Engineer: The surface this antibody Fv covers is a helical patch and neighbouring loops on a DUF5622 domain-containing protein from Sulfolobaceae.

Target: MLKHGKYIYVDLGNKYLKVRVLKSRDENSPDRYVLTRFVTKYRPRNVEIVKLDNLPIEVRDKITNYFL

Starting design: VH: EVQLQQSGPELVKPGASVKMSCKASGYTSDKYWINWVKQSHGKSLEWIGRIHMDYEVIFYNQKFKGKATLTVDKSSRTAHMELRSLTSADSALYFCVRELRRYYNYDAYWGQGTTVTVSS VL: DILLTQSPAILSVSPGERVSFSCRASQSISKYLHWYQQRTNGSPRLVIKYASTLESGIPSRFSGSGSGTDFTLSINSVESEDIADYYCQQTFQTSYTFGGGTKLEIK

Co-folded model of the target and the binder:
Amino acid sequence: MLKHGKYIYVDLGNKYLKVRVLKSRDENSPDRYVLTRFVTKYRPRNVEIVKLDNLPIEVRDKITNYFL
Amino acid sequence: EVQLQQSGPELVKPGASVKMSCKASGYTSDKYWINWVKQSHGKSLEWIGRIHMDYEVIFYNQKFKGKATLTVDKSSRTAHMELRSLTSADSALYFCVRELRRYYNYDAYWGQGTTVTVSS
Amino acid sequence: DILLTQSPAILSVSPGERVSFSCRASQSISKYLHWYQQRTNGSPRLVIKYASTLESGIPSRFSGSGSGTDFTLSINSVESEDIADYYCQQTFQTSYTFGGGTKLEIK
Repeated sequence: MLKHGKYIYVDLGNKYLKVRVLKSRDENSPDRYVLTRFVTKYRPRNVEIVKLDNLPIEVRDKITNYFL
Repeated sequence: EVQLQQSGPELVKPGASVKMSCKASGYTSDKYWINWVKQSHGKSLEWIGRIHMDYEVIFYNQKFKGKATLTVDKSSRTAHMELRSLTSADSALYFCVRELRRYYNYDAYWGQGTTVTVSS
Repeated sequence: DILLTQSPAILSVSPGERVSFSCRASQSISKYLHWYQQRTNGSPRLVIKYASTLESGIPSRFSGSGSGTDFTLSINSVESEDIADYYCQQTFQTSYTFGGGTKLEIK
């Protein structure tokens, strides 16, 4: 499973959420994204960072519900 | 029962700063957002930003970056907004709003508002 | 930012009439639109959430419809307690916006 995905960070404004992307899943599926519990205020280096608003709305809601 | 109590009215001079508070009470989790909204005399509503009570993630309206600073004190479940470099344009009613957001449901509870009056 | 345009600015109707409030978004916001009521000297309260879902405790005469860019709030038989300002809000983007509001008056 880990060999079929990679980690990215989602830009939450003042913090960054580490997320695993499962390459075998549909590009627009929220199931493509597995949330970790790692949140940092430090901008990560040498890793893909995506804006929350550039993610599909279902993925944005998944991230929002994680913080709920 | 969820309650939002905002701090009292502020009369301040131009150039000063003000820090207002919004205290949540009742049997609620800390897994919610506090939004701040400005209401001007023309009754227009402007969203200033929101901060998560637990994770302290912050989103600002770009217009208010540098003007407003959002913070929380998790132990007292109190959110704060500081407005700096006040001008007469900042005279308004400021609401805090407790937001719960889910895929299939949305809740928003508004405080009573804090009046800020900037006068010379 | 997503612009929400509410029209008209003022609705003036007789008691018992049906009234409709319009909110148009500058781009698609799916169903991520909410409606608020603000009575004079009061705080806004949620009336309709996610375009069409009635908030608990709001009278069934209120309804909402639309998706994408065009949204409508309706009151099927206006009562005097409905005199208020009505605002739409989008929560589609991380930066929220409100419409300019529509004032409801009773003739």

HC and LC mark the antibody's heavy and light chains, each numbered sequentially; unprefixed residues are the target's.

Analyst: HC CDR-H2 lies along the L12–K15 loop and reaches F67, while the LC meets the helical stretch from L52 to D61. All structures and binding outcomes here are computed, not measured.

Engineer: The first candidate pairs HC F59Y with HC R102Y. The phenylalanine packs against L12 and L52; the arginine grazes N65 and L68. Is binding left intact?

Analyst: No, predicted binding is severely impaired, with no reliable pose. The added hydroxyl may suit a nonpolar spot poorly, but either mutation could be responsible.

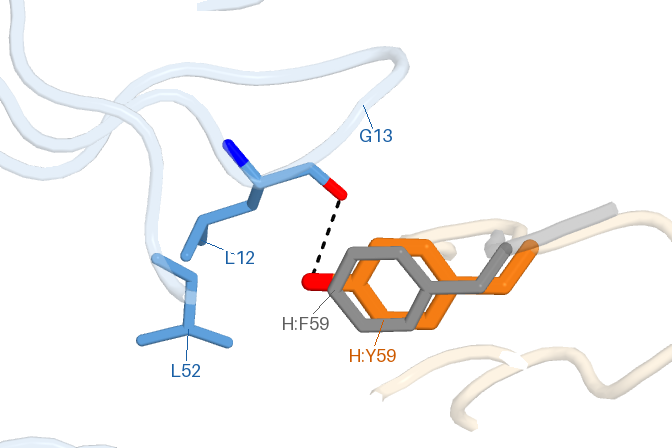
HC F59Y beside L12, G13 and L52, with the old side chain gray, the new one orange and target residues blue. In every panel, a dashed line is a polar contact in that particular model; the text counts only contacts that most of the models share.

Engineer: Do HC K31R and LC Q93L improve affinity? The lysine rests on F67 and L68, and the glutamine brushes D53 and R60.

Analyst: Yes, predicted affinity improves, making this the working design. HC R31 packs on L68 and LC L93 on D53. Leucine may fit more snugly than glutamine, though the credit can't be divided.

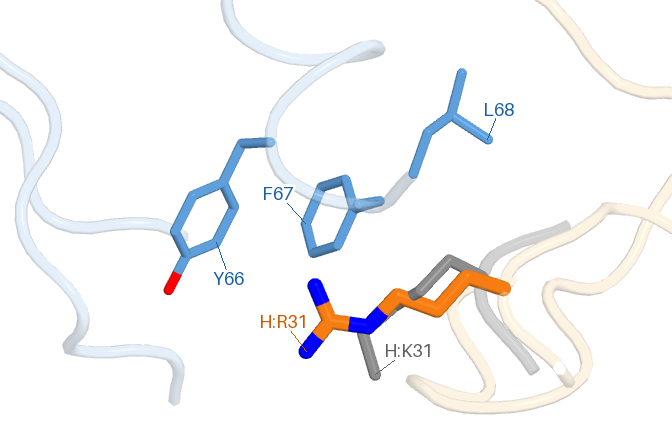
HC K31R near Y66, F67 and L68.

Engineer: HC V57 now touches L12 and F67, while LC Y32 packs on I57 and D61 and hydrogen-bonds to D61. Is a candidate with HC V57G and LC Y32D stronger?

Analyst: No, it is predicted to be far weaker and finds no convincing pose. Glycine removes hydrophobic packing, and aspartate would put negative charge beside D61; either could be costly.

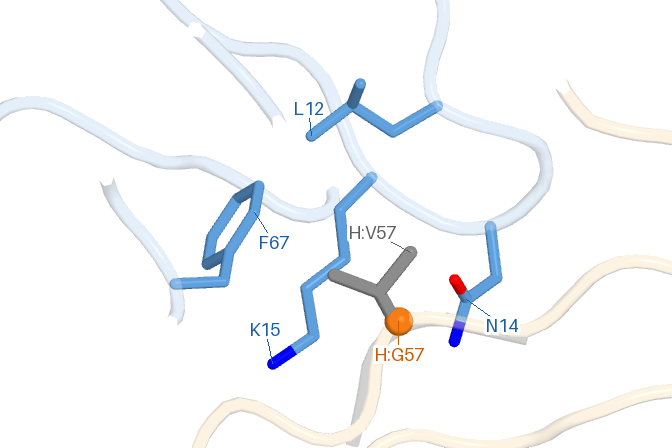
HC V57G laid onto the earlier design's pose, near L12, K15 and F67.

Engineer: What about HC R31L with LC L93Y, where the current residues touch L68 and D53 respectively? Does binding hold?

Analyst: No, modelled binding suffers. Both replacements keep those partners, but HC H52 loses its hydrogen bond to the F67 backbone, HC V57 leaves F67, and LC Y32 stops packing on D61. The new shapes may shift the whole fit.

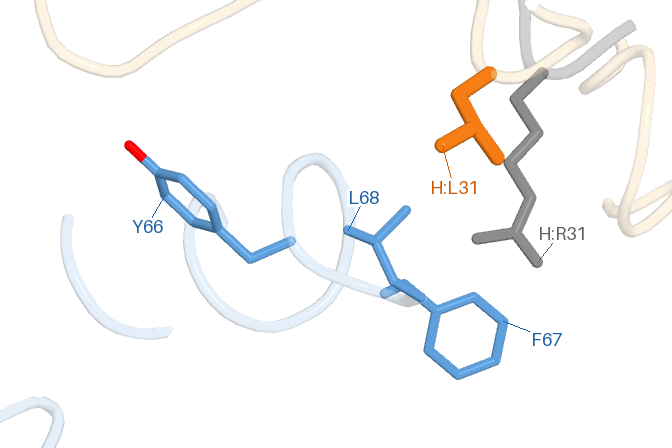
HC R31L near Y66, F67 and L68.

Engineer: Take HC V57I, on L12 and F67, with HC R101G, whose arginine salt-bridges D61 and packs on T64. Does affinity rise?

Analyst: Yes, computed affinity rises, and the working design takes both. HC I57 covers L12, K15 and F67, while HC G101 only skims N65 and L68. HC R102 gains packing on L68, and HC H52 loses packing on F67. Fuller hydrophobic coverage or a more flexible CDR-H3 may outweigh the lost salt bridge.

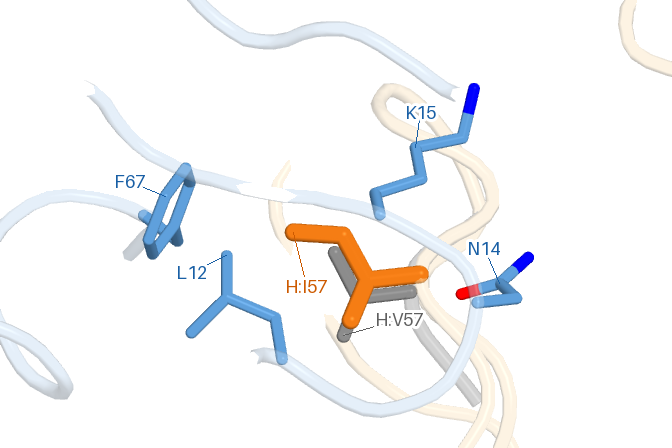
HC V57I among L12, N14, K15 and F67.

Engineer: HC F59 packs on L12, and HC Y103 lightly touches D61 and N65. Does HC F59Y with HC Y103G make a stronger binder?

Analyst: No, a weaker one in the predictions. HC Y59 keeps L12 and hydrogen-bonds to its backbone, but HC G103 makes no lasting contact. Burying a hydroxyl or removing a ring could cost more than that bond returns.

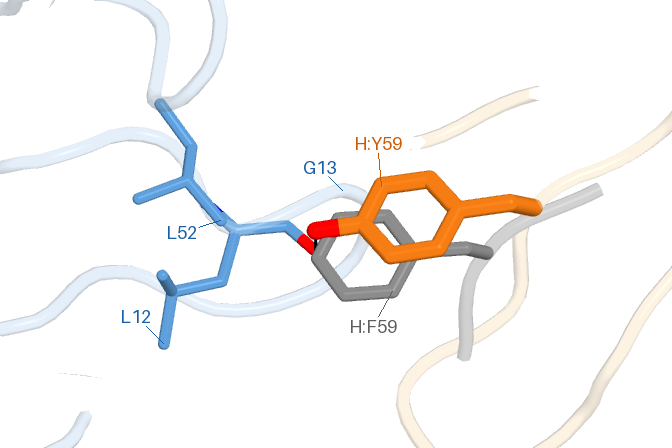
HC F59Y beside L12, G13 and L52.

Engineer: Do HC H52F and HC Y103F preserve binding? The histidine hydrogen-bonds to the F67 backbone, and the tyrosine grazes D61 and N65.

Analyst: No, predicted binding declines. HC F52 packs on F67 and L68, and HC F103 makes a backbone hydrogen bond to N65. Phenylalanine cannot reproduce histidine's bond, which may matter more than the extra packing.

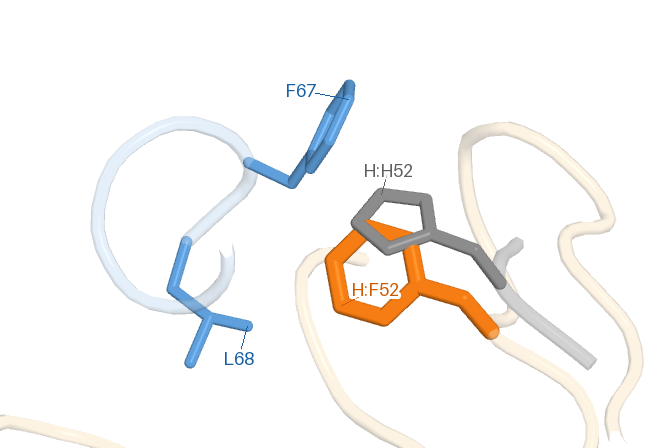
HC H52F beside F67 and L68.

Engineer: HC F59 sits on L12; LC F92 packs on I57 and R60, with a backbone hydrogen bond to R60. Do HC F59R and LC F92M raise affinity?

Analyst: No, expected affinity drops sharply, and no dependable pose emerges. Two aromatic rings go at once, and arginine's charge is probably a poor partner for L12.

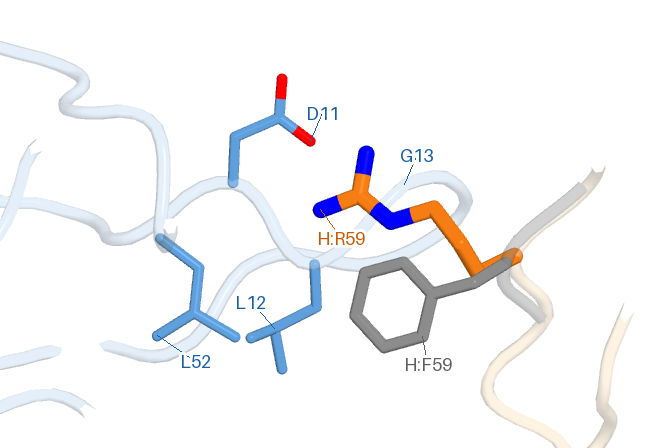
HC F59R laid onto the earlier design's pose, near D11, L12, G13 and L52.

Engineer: Is HC W33F with LC E55D stronger? The tryptophan scarcely reaches L68, and the glutamate has no steady target contact.

Analyst: Yes, it is predicted stronger and becomes the working design. HC F33 packs on L68, and HC Y103 gains a hydrogen bond to D61. The smaller ring may settle better against the leucine. LC D55 stays out of contact, though an indirect contribution is possible.

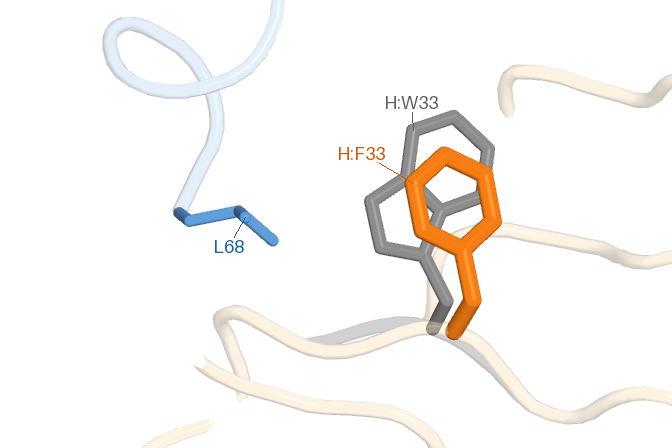
HC W33F beside L68.

Engineer: Neither HC D30 nor HC D54 steadily touches the target. Does binding survive HC D30N with HC D54E unharmed?

Analyst: No, modelled binding weakens. Neither replacement makes steady contact, yet HC Y103 loses its bond to D61. Any effect is presumably indirect.

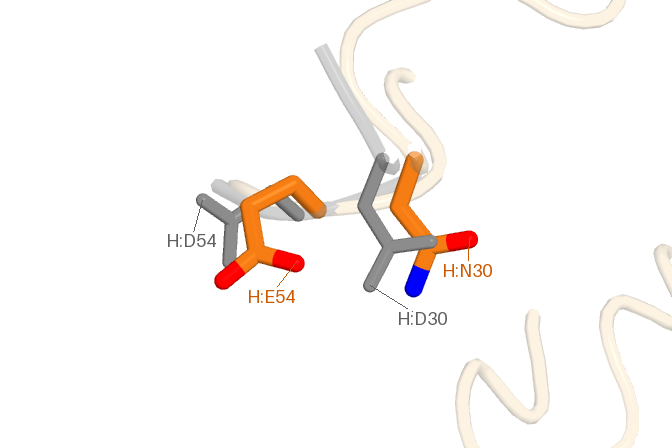
HC D30N and HC D54E, with no target residue close enough to draw.

Engineer: Does HC D54E improve affinity alongside LC K31N, another position without steady contact?

Analyst: No, predicted affinity falls. Both remain off the target, while HC R102 stops packing on L68. The contacts don't reveal why.

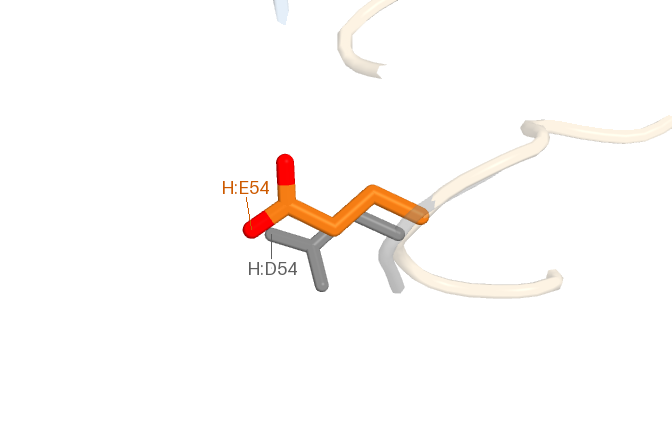
HC D54E, with no target residue near enough to show.

Engineer: And HC D54E with HC E99S, again both off the target: is that stronger?

Analyst: No, about equivalent in the predictions, so the working design stays. Neither new residue makes steady contact. HC Y103 trades its D61 bond for packing on N65, and HC R102 loses L68; these shifts may roughly cancel.

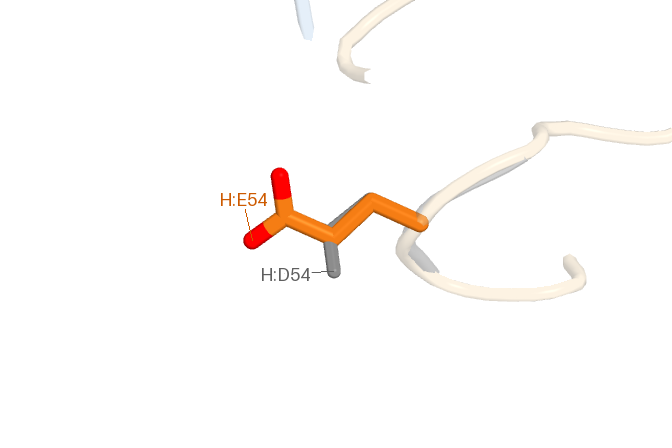
HC D54E, with no target residue within drawing range.

Engineer: Do HC D30N and HC E99S, at those same noncontacting positions, leave binding intact?

Analyst: Yes, predicted binding is essentially untouched, and neither is carried forward. They stay off the target, while HC R102 loses a salt bridge to D61 and HC Y103 its hydrogen bond there. HC E99S may compensate in both level candidates, but the contacts don't show how.

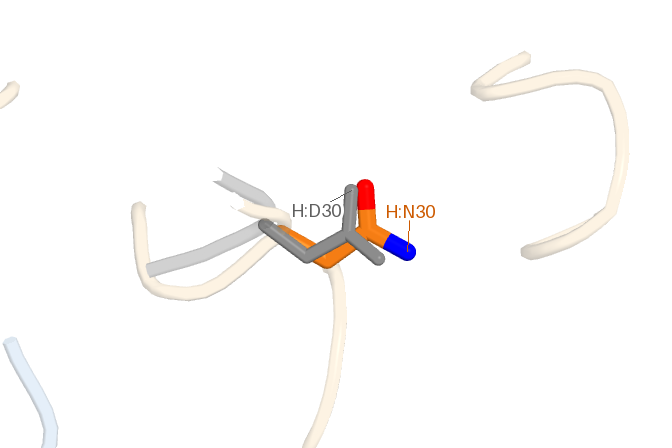
HC D30N, with no target residue close enough to appear.

Engineer: HC Y55 packs on F67 and makes a backbone hydrogen bond to K15; HC Y103 hydrogen-bonds to D61. Does affinity improve with HC Y55M and HC Y103H?

Analyst: No, computed affinity drops. HC M55 keeps both contacts and adds V39. HC H103 packs on D61 but hydrogen-bonds to N65, and HC R102 loses its D61 salt bridge. Looser polar pairing with D61, or a lost ring against F67, may be responsible.

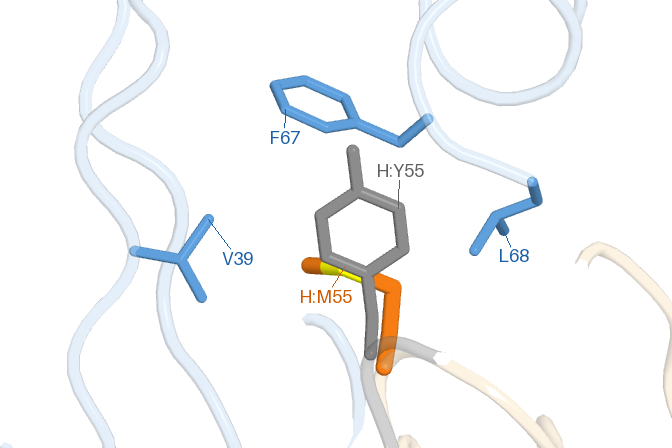
HC Y55M near V39, F67 and L68.

Engineer: Is HC Y55K with LC L93F stronger? That replaces the tyrosine at K15 and F67 and the leucine on D53.

Analyst: No, it is modelled as much weaker, without a trustworthy pose. Lysine puts charge near F67 and K15, and phenylalanine may crowd D53, as tyrosine perhaps does.

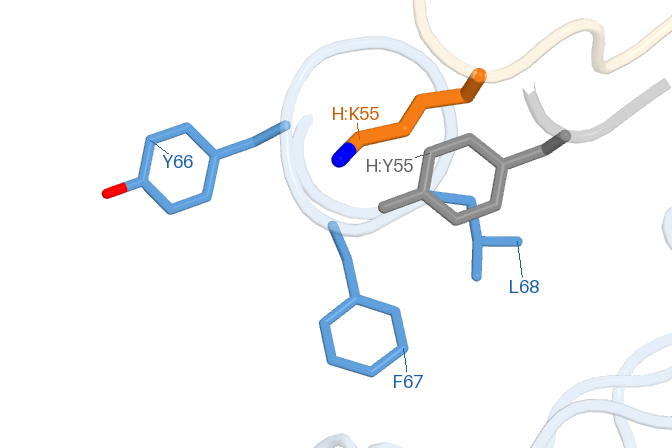
HC Y55K laid onto the earlier design's pose, near Y66, F67 and L68.

Engineer: HC I57 touches L12 and F67, and LC F92 engages I57 and R60. Does binding hold with HC I57Y and LC F92V?

Analyst: No, predicted binding deteriorates greatly, leaving no credible pose. Tyrosine may be too bulky between L12 and F67, and valine too short to cover I57.

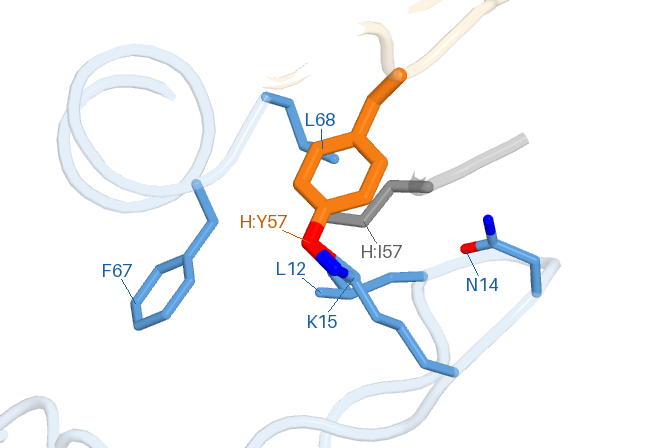
HC I57Y laid onto the earlier design's pose, near L12, K15 and F67.

Engineer: HC R102 packs on D61, T64 and L68 and salt-bridges D61. Does HC R102H raise affinity when paired with LC F92N, which replaces the ring on I57 and R60?

Analyst: No, expected affinity falls. HC H102 only brushes D61 and N65. LC N92 keeps the backbone bond to R60 and adds another hydrogen bond, but loses the packing. Histidine probably lacks the reach and charge, and asparagine the nonpolar surface.

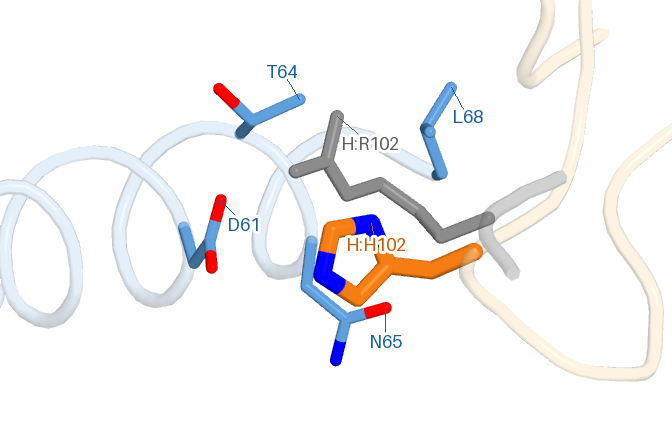
HC R102H near D61, T64, N65 and L68.

Engineer: Which design comes out best overall?

Analyst: The one carrying HC K31R, HC W33F, HC V57I, HC R101G, LC E55D and LC Q93L. It is predicted to bind far better than the start, with a confidently modelled interface.

Final design: VH: EVQLQQSGPELVKPGASVKMSCKASGYTSDRYFINWVKQSHGKSLEWIGRIHMDYEIIFYNQKFKGKATLTVDKSSRTAHMELRSLTSADSALYFCVRELGRYYNYDAYWGQGTTVTVSS VL: DILLTQSPAILSVSPGERVSFSCRASQSISKYLHWYQQRTNGSPRLVIKYASTLDSGIPSRFSGSGSGTDFTLSINSVESEDIADYYCQQTFLTSYTFGGGTKLEIK

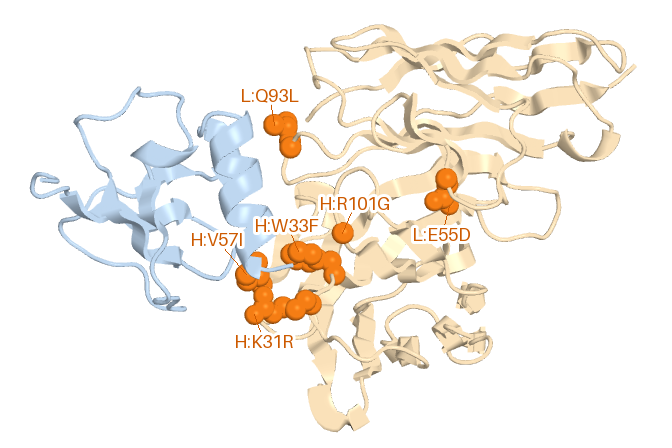
The whole final complex, target pale blue and binder pale orange, with side chains that differ from the start as orange spheres.

Engineer: So what does this target want from a binder?

Analyst: Mutations come in pairs, so individual preferences are inferences. The predictions favor fitted hydrophobic side chains over L12, F67 and L68: HC I57, HC F59, HC Y55 and HC F33. Backbone hydrogen bonds tie HC Y55, HC E56 and HC I58 to K15 and N14, while HC H52 and HC R31 bond to the backbones of F67 and Y66.

On the helices, they favor positive charge and hydrogen-bond donors around D61, supplied by HC R102, HC Y103 and LC Y32, with glycine just before that arginine. LC F92 provides a ring across I57 and R60, and LC L93 and LC T94 cover D53, the threonine hydrogen-bonding to it.

They disfavor candidates that put charge on the hydrophobic patch or an acid beside D61, replace HC F59 or LC F92, give HC I57 a much smaller or larger substitute, or swap LC L93 for an aromatic. Even conservative changes away from the interface can lower predicted affinity.